Researcher: The target is a transposase-like protein from Arcicella, perhaps a single domain of it, and the binder is a 64-residue minibinder. How does the starting design sit?
Target: MQIQLHKILDVGMCYNILRSIRWNLGVQCTKCQSESVIKNGKDSTNPHVQRYHCQSCHSYFDDLSDTIFSGSHQPLHHWITVLYLMNLNASTLQITQELEISEDTVRRMCNAIREGIVKKNLILSFAETLNLTNAISSLDTKDNQKTSKKRAENPVEDV
Starting binder: MEEIKKEIKEAKKPVEEQIEKIKKMIEIIKETPDPDDDSIYLLLKILLNILVEISKLFKELLKQ

Computed backbone of the complex, before any changes:
């Protein structure tokens, strides 16, 4: 039985969690890393997003600046749900049906997540837990195959 | 009550598996030299936080 994460997540709670994680040591300017930052109201379109003004370099930024969420029309709880379902080997179609958003949008979100996974060398860990393929970097299809050992080089988690 | 506890145990198991998977991914990211505004790192930590709270809830329900 799968938990329908997007139906139980509070939208505001997701942004509160992001803020507590991202700024756990205090807010820092995304351009100059100065801690001399003041709040600058809430985003006009999304009141869950806090805006900031850097007093050192005079830039403006918010909770989402320099993240893949900044350029997206999708709310944060959708991004969290997409990652969750990908970790459960859900297909693009299954994710589309669950979130009831366009397949093109889901595909773009999955591709953005895959690119981040590849960039951070998480492919091995992701592939072994899926008990399947190397498809994370190029394919997003459901697999029933047992291939966890074929691509492994025994990096940090095996040593 | 035993039927409810059985369903909770079945739901808890995949949540705990996801938690361990995500912890491993986070440990790998911490070893990379790219500590800034990593969107995947943020997503993984947010999801971990949520799943840990869900797991705690399941644990409390099973104590009864």
């Amino acid at each position: 039985m799968q938990i329908q994460l997007h139906k139980i997540l509070d939208v505001g709670m997701c942004y509160n969690i992001l803020r507590s994680i991202r700024w756990n040591l205090g807010v820092q300017c995304t351009k100059c890393q100065s801690e001399s930052v003041i709040k600058n109201g809430k985003d006009s379109t999304n009141p869950h997003v806090q805006r900031y003004h850097c007093q050192s370099c005079h830039s403006y930024f918010d909770d989402l600046s320099d993240t893949i969420f900044s350029g997206s029309h999708q709310p944060l709880h959708h991004w969290i749900t997409v990652l969750y379902l990908m970790n459960l080997n859900a297909s693009t179609l299954q994710i589309t049906q669950e979130l009831e958003i366009s397949e093109d949008t889901v595909r773009r979100m999955c591709n953005a997540i895959r690119e981040g996974i590849v960039k951070k060398n998480l492919i091995l860990s992701f592939a072994e837990t899926l008990n399947l393929t190397n498809a994370i970097s190029s394919l997003d299809t459901k697999d029933n195959q047992k291939t966890s050992k074929k691509r492994a080089e025994n990096p940090v988690e095996d040593v | 009550m035993e039927e409810i506890k059985k369903e909770i145990k079945e739901a808890k198991k995949p949540v705990e598996e996801q938690i361990e998977k995500i912890k491993k991914m986070i440990e790998i990211i911490k070893e990379t030299p790219d500590p800034d505004d990593d969107s995947i790192y943020l997503l993984l930590k947010i999801l971990l936080n949520i799943l840990v709270e869900i797991s705690k809830l399941f644990k409390e329900l099973l104590k009864q």

Modeller: As two helices joined by a short loop. On helix 2, the binder's L43, I46, L47 and I50 cover a greasy patch on the target that includes I17, I80, L83 and Y84. S39, at the start of that helix, hydrogen-bonds to the backbone of the target's I68. In the loop, D34 and D38 form salt bridges with the target's K120. Helix 1 lies along the target's Y84, N87 and L88, then L122 to F126. All of this is computed, structures and binding effects alike; the effects are plausible, but nobody has measured them.

Researcher: My supervisor wants the first trial checked: is the K21N, L47Y version, with one mutation on each helix, a better binder than the best design so far?

Modeller: No, it's predicted to be a poorer binder, so the start stands. N21 still touches the target's T129, and Y47 still meets I80, L83 and Y84 as L47 did. Around them, though, L44 loses L83 and L51 loses Y84. Tyrosine's bulk and polar hydroxyl may suit this greasy patch less well, but the trial doesn't separate the two mutations.

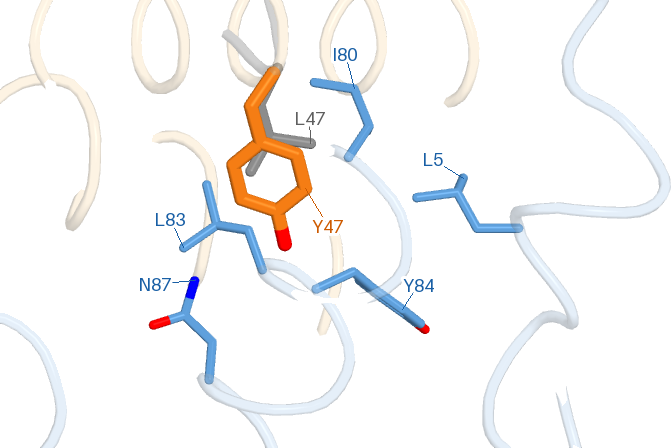
L47Y on the binder, with the old side chain in gray, the new one in orange and the target's L5, I80, L83, Y84 and N87 in blue. Only one of the repeated predictions is pictured each time, with dashes for its possible hydrogen bonds; the text counts only contacts that most of the models share.

Researcher: Next trial, K21D with L43A, again one on each helix. Affinity-enhancing, affinity-reducing or neutral?

Modeller: Affinity-reducing by prediction, and by a large margin; neither is kept. L43 sits against the target's F69, W79, I80 and I113, while A43 only grazes F69, I80 and L83. D21 loses T129, and the whole binder shifts. The likeliest reason is that alanine is too small to fill leucine's place, though K21D may contribute.

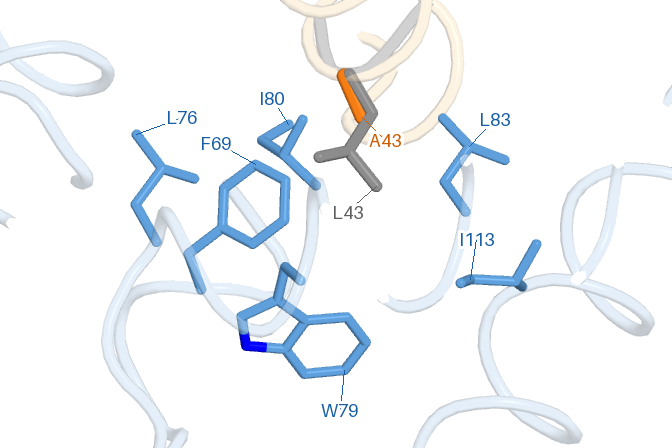
L43A on the binder, with the target's F69, L76, W79, I80, L83 and I113.

Researcher: True or false: with I28Y on helix 1 and S39L at the start of helix 2, the binder no longer binds as well as the best design so far?

Modeller: True, it is expected to bind far less well, and the start remains the best. Y28 keeps I28's contact with L122. L39 gains F69, W79, A112 and I113 but gives up S39's hydrogen bond to the backbone of I68, which leucine's side chain cannot make. That loss may outweigh the added greasy contact.

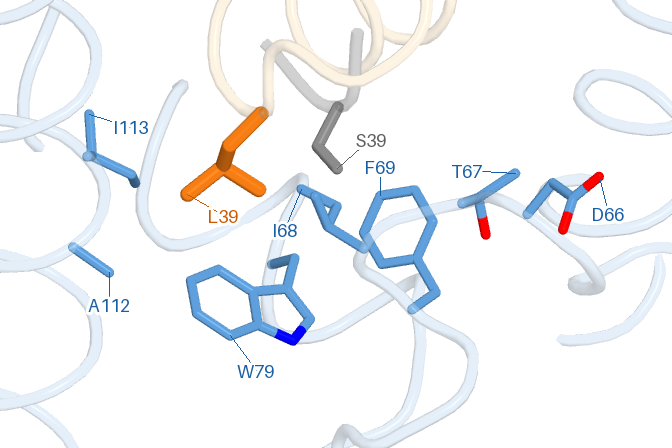
S39L on the binder, with the target's D66, T67, I68, F69, W79, A112 and I113.

Researcher: If we make I29F, late in helix 1, and I54L, towards the end of helix 2, do we lose affinity?

Modeller: No, predicted affinity is about the same, so neither mutation is carried forward. F29 keeps the target's K120 but loses L122, and residue 54 has only light contacts before and after. Both mutations swap one greasy side chain for another, which may be why little changes.

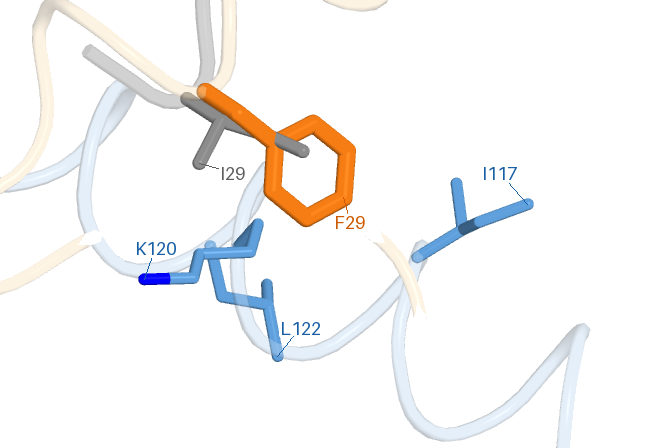
I29F on the binder, with the target's I117, K120 and L122.

Researcher: Now M25Q on helix 1 with D36K in the loop. Is that version a better binder than the best design so far?

Modeller: Yes, it's the better binder by prediction, and both mutations are carried forward. M25 lies against L122, S125 and F126. Q25 keeps F126 and adds hydrogen bonds to N87 and T129, polar neighbours that an amide suits better than a thioether does. K36 only brushes R22 and Q28, while its neighbour D37 gains a salt bridge with R22. The credit can't be divided between the two.

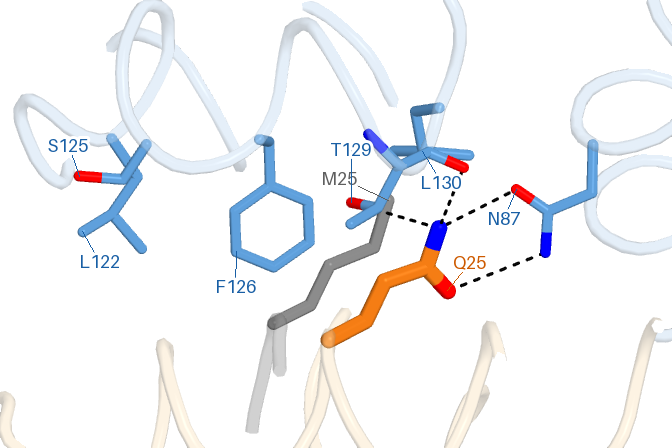
M25Q on the binder, with the target's N87, L122, S125, F126, T129 and L130.

Researcher: On that new best, classify L44I, L51Y, both on helix 2: enhancing, reducing or neutral?

Modeller: Affinity-reducing, with a large predicted drop, so both are dropped. L44 rests on the target's L83 and F126; I44 merely grazes L83 and L122. Y51 keeps Y84 but trades L5 for L130. The binder shifts, and Q25 loses its hydrogen bond to N87. Isoleucine's different shape may fill leucine's place poorly, but L51Y could equally be responsible.

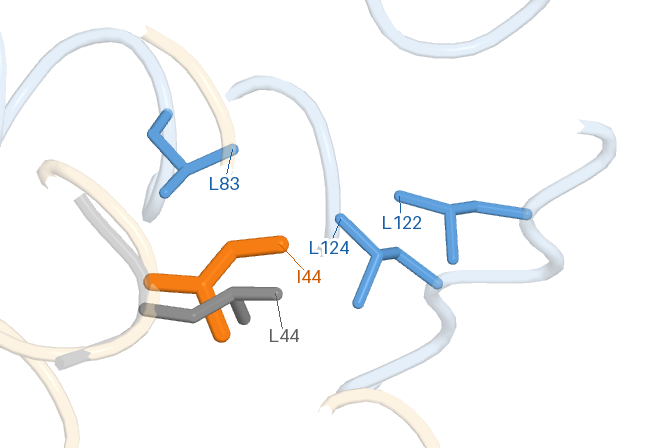
L44I on the binder, with the old binder laid onto the new pose and the target's L83, L122 and L124 shown.

Researcher: True or false: with P14D on helix 1 and I46Y in the middle of helix 2, the binder no longer binds as well?

Modeller: True, it is predicted to bind far less well, and the best design so far is unchanged. D14, like P14, only grazes M1. Y46 keeps I17 and I80, loses L18, and gains C14, L76 and a hydrogen bond to the backbone of C14. Nearby, N49 loses I17 and I50 loses I80. The larger ring probably crowds its neighbours, at a cost the new hydrogen bond doesn't cover.

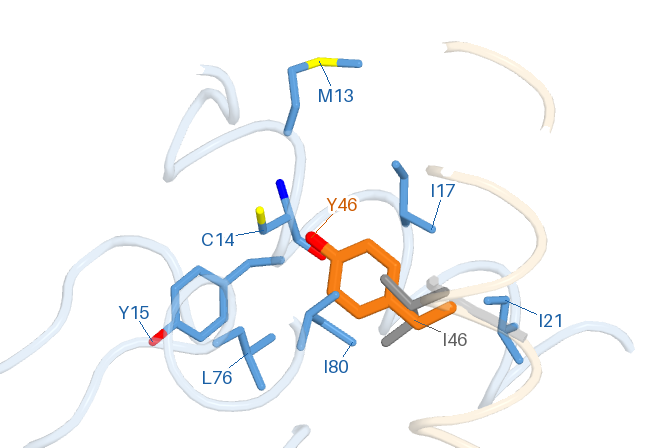
I46Y on the binder, with the target's M13, C14, Y15, I17, I21, L76 and I80.

Researcher: If we make I28V on helix 1 and I46W on helix 2, do we lose affinity?

Modeller: Yes, predicted affinity falls a long way, and neither mutation is kept. W46 touches C14, I17, L76 and I80 but loses L18, and N49 again loses I17. V28 trades S125 and F126 for L122. Tryptophan is probably too large for the space isoleucine fills, which would fit the tyrosine result too, although each ring came with a partner mutation.

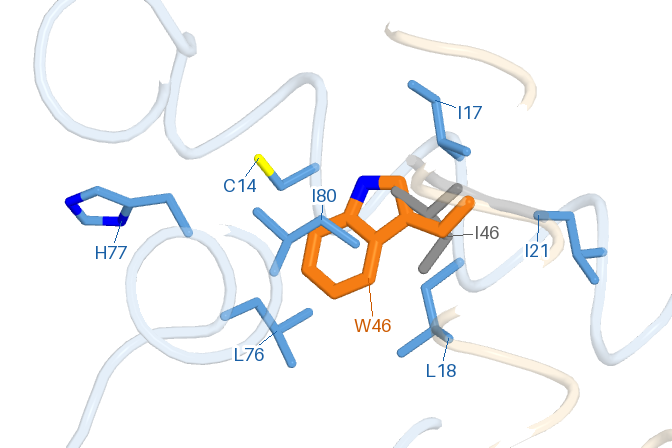
I46W on the binder, with the target's C14, I17, L18, I21, L76, H77 and I80.

Researcher: A11E and I29F, both on helix 1: is this a better binder than the best design so far?

Modeller: No, they're on par by prediction, and the best stays as it is. E11 rests on the target's M1, where A11 only brushes M1 and I3. F29 exchanges L122 and F126 for K120. Q18 gains a hydrogen bond to the backbone of Y84, while L44 loses F126. These small gains and losses may simply cancel.

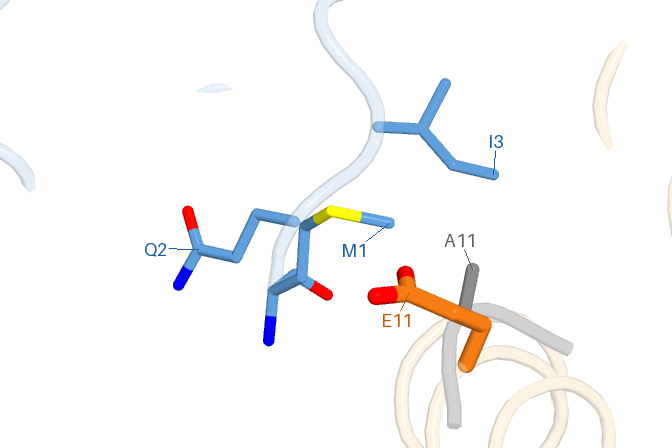
A11E on the binder, with the target's M1, Q2 and I3.

Researcher: How would you classify Q18M, K21N, again both on helix 1?

Modeller: Neutral, as far as the prediction goes, so neither is adopted. M18 keeps Y84 and L88 and adds N87. N21 loses both K21's hydrogen bond to the backbone of N87 and its contact with T129. The contacts alone would suggest some loss, and they don't explain why none is predicted.

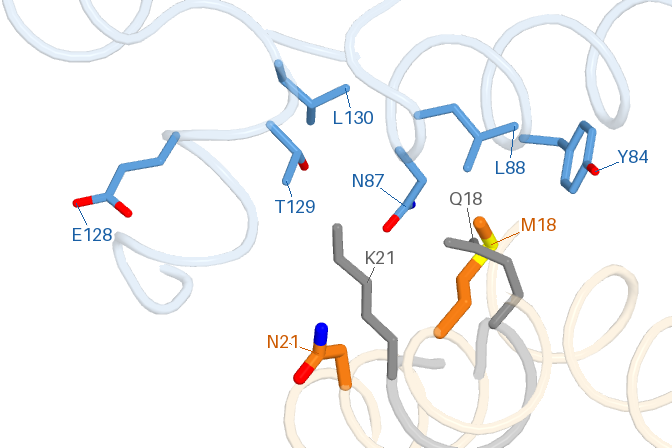
Q18M and K21N on the binder, with the target's Y84, N87, L88, E128, T129 and L130.

Researcher: True or false: with V15I on helix 1 and I54L on helix 2, the binder no longer binds as well?

Modeller: False; it is predicted to bind just as well, though no better, so the best design so far stands. I15 rests on the target's I3 as V15 does, and L54 keeps only a light touch on I3. All four side chains are greasy and similar in size, so a small effect is unsurprising.

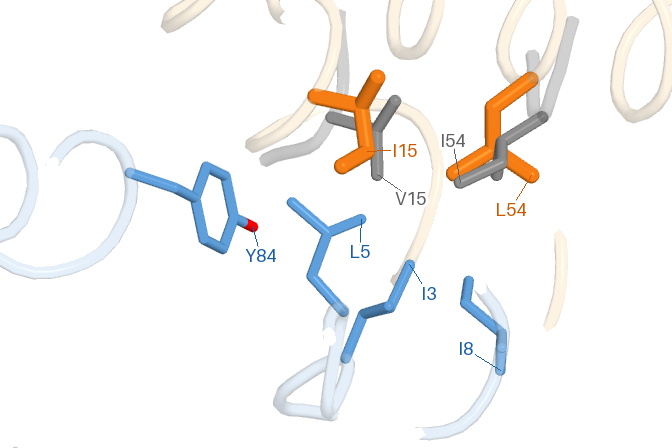
V15I and I54L on the binder, with the target's I3, L5, I8 and Y84.

Researcher: If we make I40M and Y41W, side by side early in helix 2, do we lose affinity?

Modeller: Yes, a large loss is predicted, and both are rejected. I40 sits against I113, G116 and I117, and Y41 lightly touches I21. With the mutations, the model can't place the binder reliably, so there are no new contacts to interpret and no sound way to say which change matters.

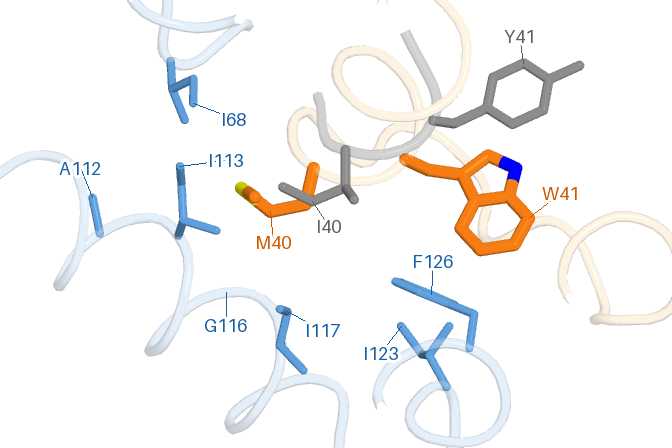
I40M and Y41W on the binder, with the target's I68, A112, I113, G116, I117, I123 and F126.

Researcher: I28E and I29F, neighbours on helix 1: better than the best design so far?

Modeller: Yes, it's predicted to be the better binder, and both mutations are carried forward. I28 lies on S125 and F126; E28 hydrogen-bonds to S125 and touches L122. F29 keeps L122 but loses F126. A charged, polar side chain plausibly suits the serine. I29F was neutral in two earlier pairs, which points towards I28E without proving it.

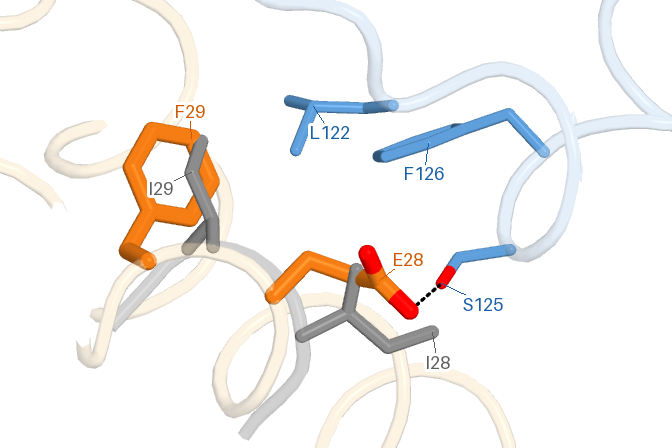
I28E and I29F on the binder, with the target's L122, S125 and F126.

Researcher: On that new best, classify A11E with L57K, which is near the end of helix 2.

Modeller: Neutral by prediction, so neither is kept. E11 touches M1 more lightly than A11 does and also brushes I3. Residue 57 has no lasting contact with the target as leucine or as lysine, which fits the lack of effect.

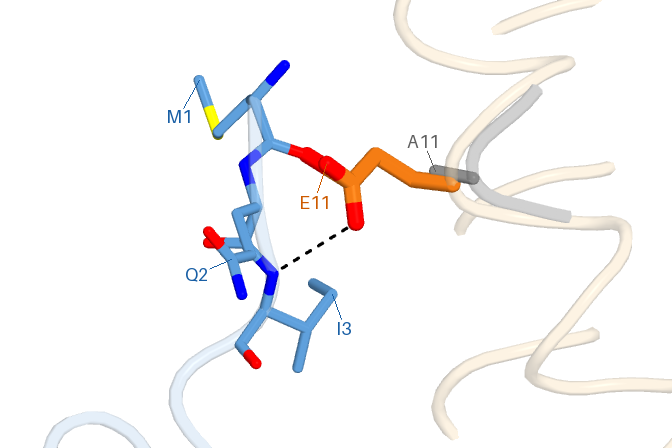
A11E on the binder, with the target's M1, Q2 and I3.

Researcher: True or false: with A11E and I50V, one on each helix, the binder no longer binds as well?

Modeller: False; predicted binding holds level, and the best design so far is unchanged. E11 stays on M1. V50 keeps L9 but loses I80, while L42 gains L18 and I46 gains C14. Valine is only slightly smaller and just as greasy, so the patch probably stays covered.

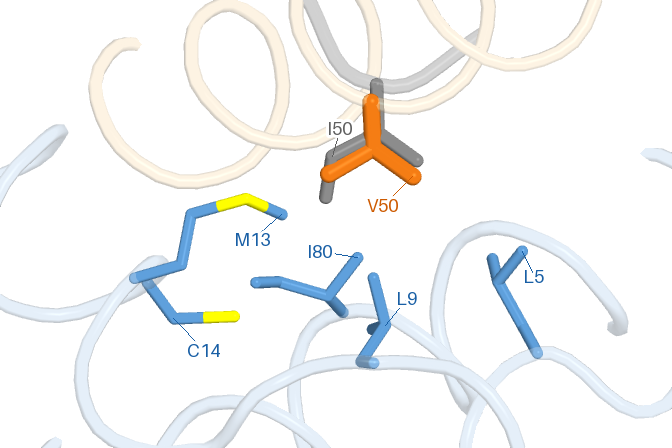
I50V on the binder, with the target's L5, L9, M13, C14 and I80.

Researcher: If we make P14V on helix 1 and T32V in the loop, do we lose affinity?

Modeller: No, we gain it, according to the prediction, and both mutations are carried forward. P14 and T32 have no lasting target contact. V14 lightly touches Y84 and L88, V32 lightly touches K120 and L122, and Q25 gains a hydrogen bond to T129. The added greasy contact may help, but it is slight and doesn't fully explain the gain.

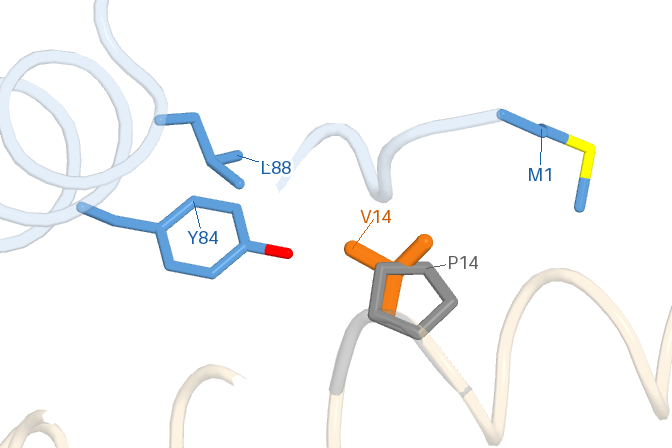
P14V on the binder, with the target's M1, Y84 and L88.

Researcher: So which design ends up best?

Modeller: The one carrying P14V, M25Q, I28E, I29F, T32V and D36K. It is predicted to bind far better than the start, with a confidently modelled interface.
Final binder: MEEIKKEIKEAKKVVEEQIEKIKKQIEEFKEVPDPKDDSIYLLLKILLNILVEISKLFKELLKQ

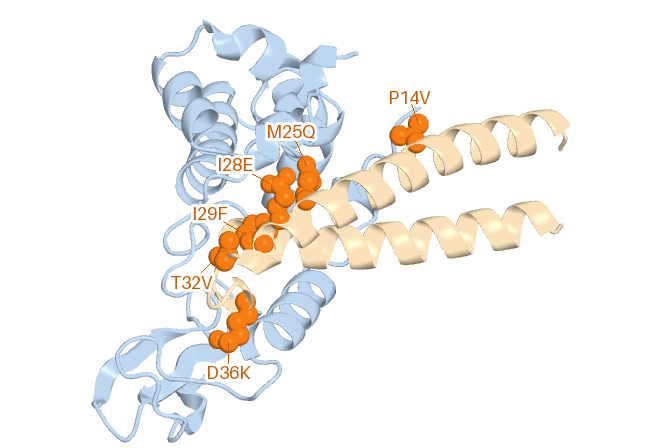
The whole final complex, with the target in pale blue, the binder in pale orange and the side chains that differ from the start as orange spheres.

Researcher: What does this target want from a binder?

Modeller: The predictions favor a greasy core on helix 2: I40, L43, L44, I46, L47 and I50 against the target's I17, I80, L83, Y84 and I113. Position 46 appears to want a compact aliphatic side chain, since both aromatic rings there come with large losses. Shrinking L43 to alanine looks costly, while valine at 50 is tolerated.

Around that core, they favor polar groups. S39 is worth keeping for its hydrogen bond to the backbone of I68. Q25 suits N87 and T129, and E28 suits S125. In the loop, the acids D37 and D38 pair with the target's R22 and K120.

Positions 11, 15, 54 and 57 look forgiving. K21 is less clear: asparagine there appears in one poorer pair and one neutral pair.

Avoid large rings at 46, a small side chain at 43, and the loss of S39's hydrogen bond. Be wary of changing I40, Y41, L44, L47 or L51. Every mutation was tried alongside another, so these are leanings, best tested one mutation at a time.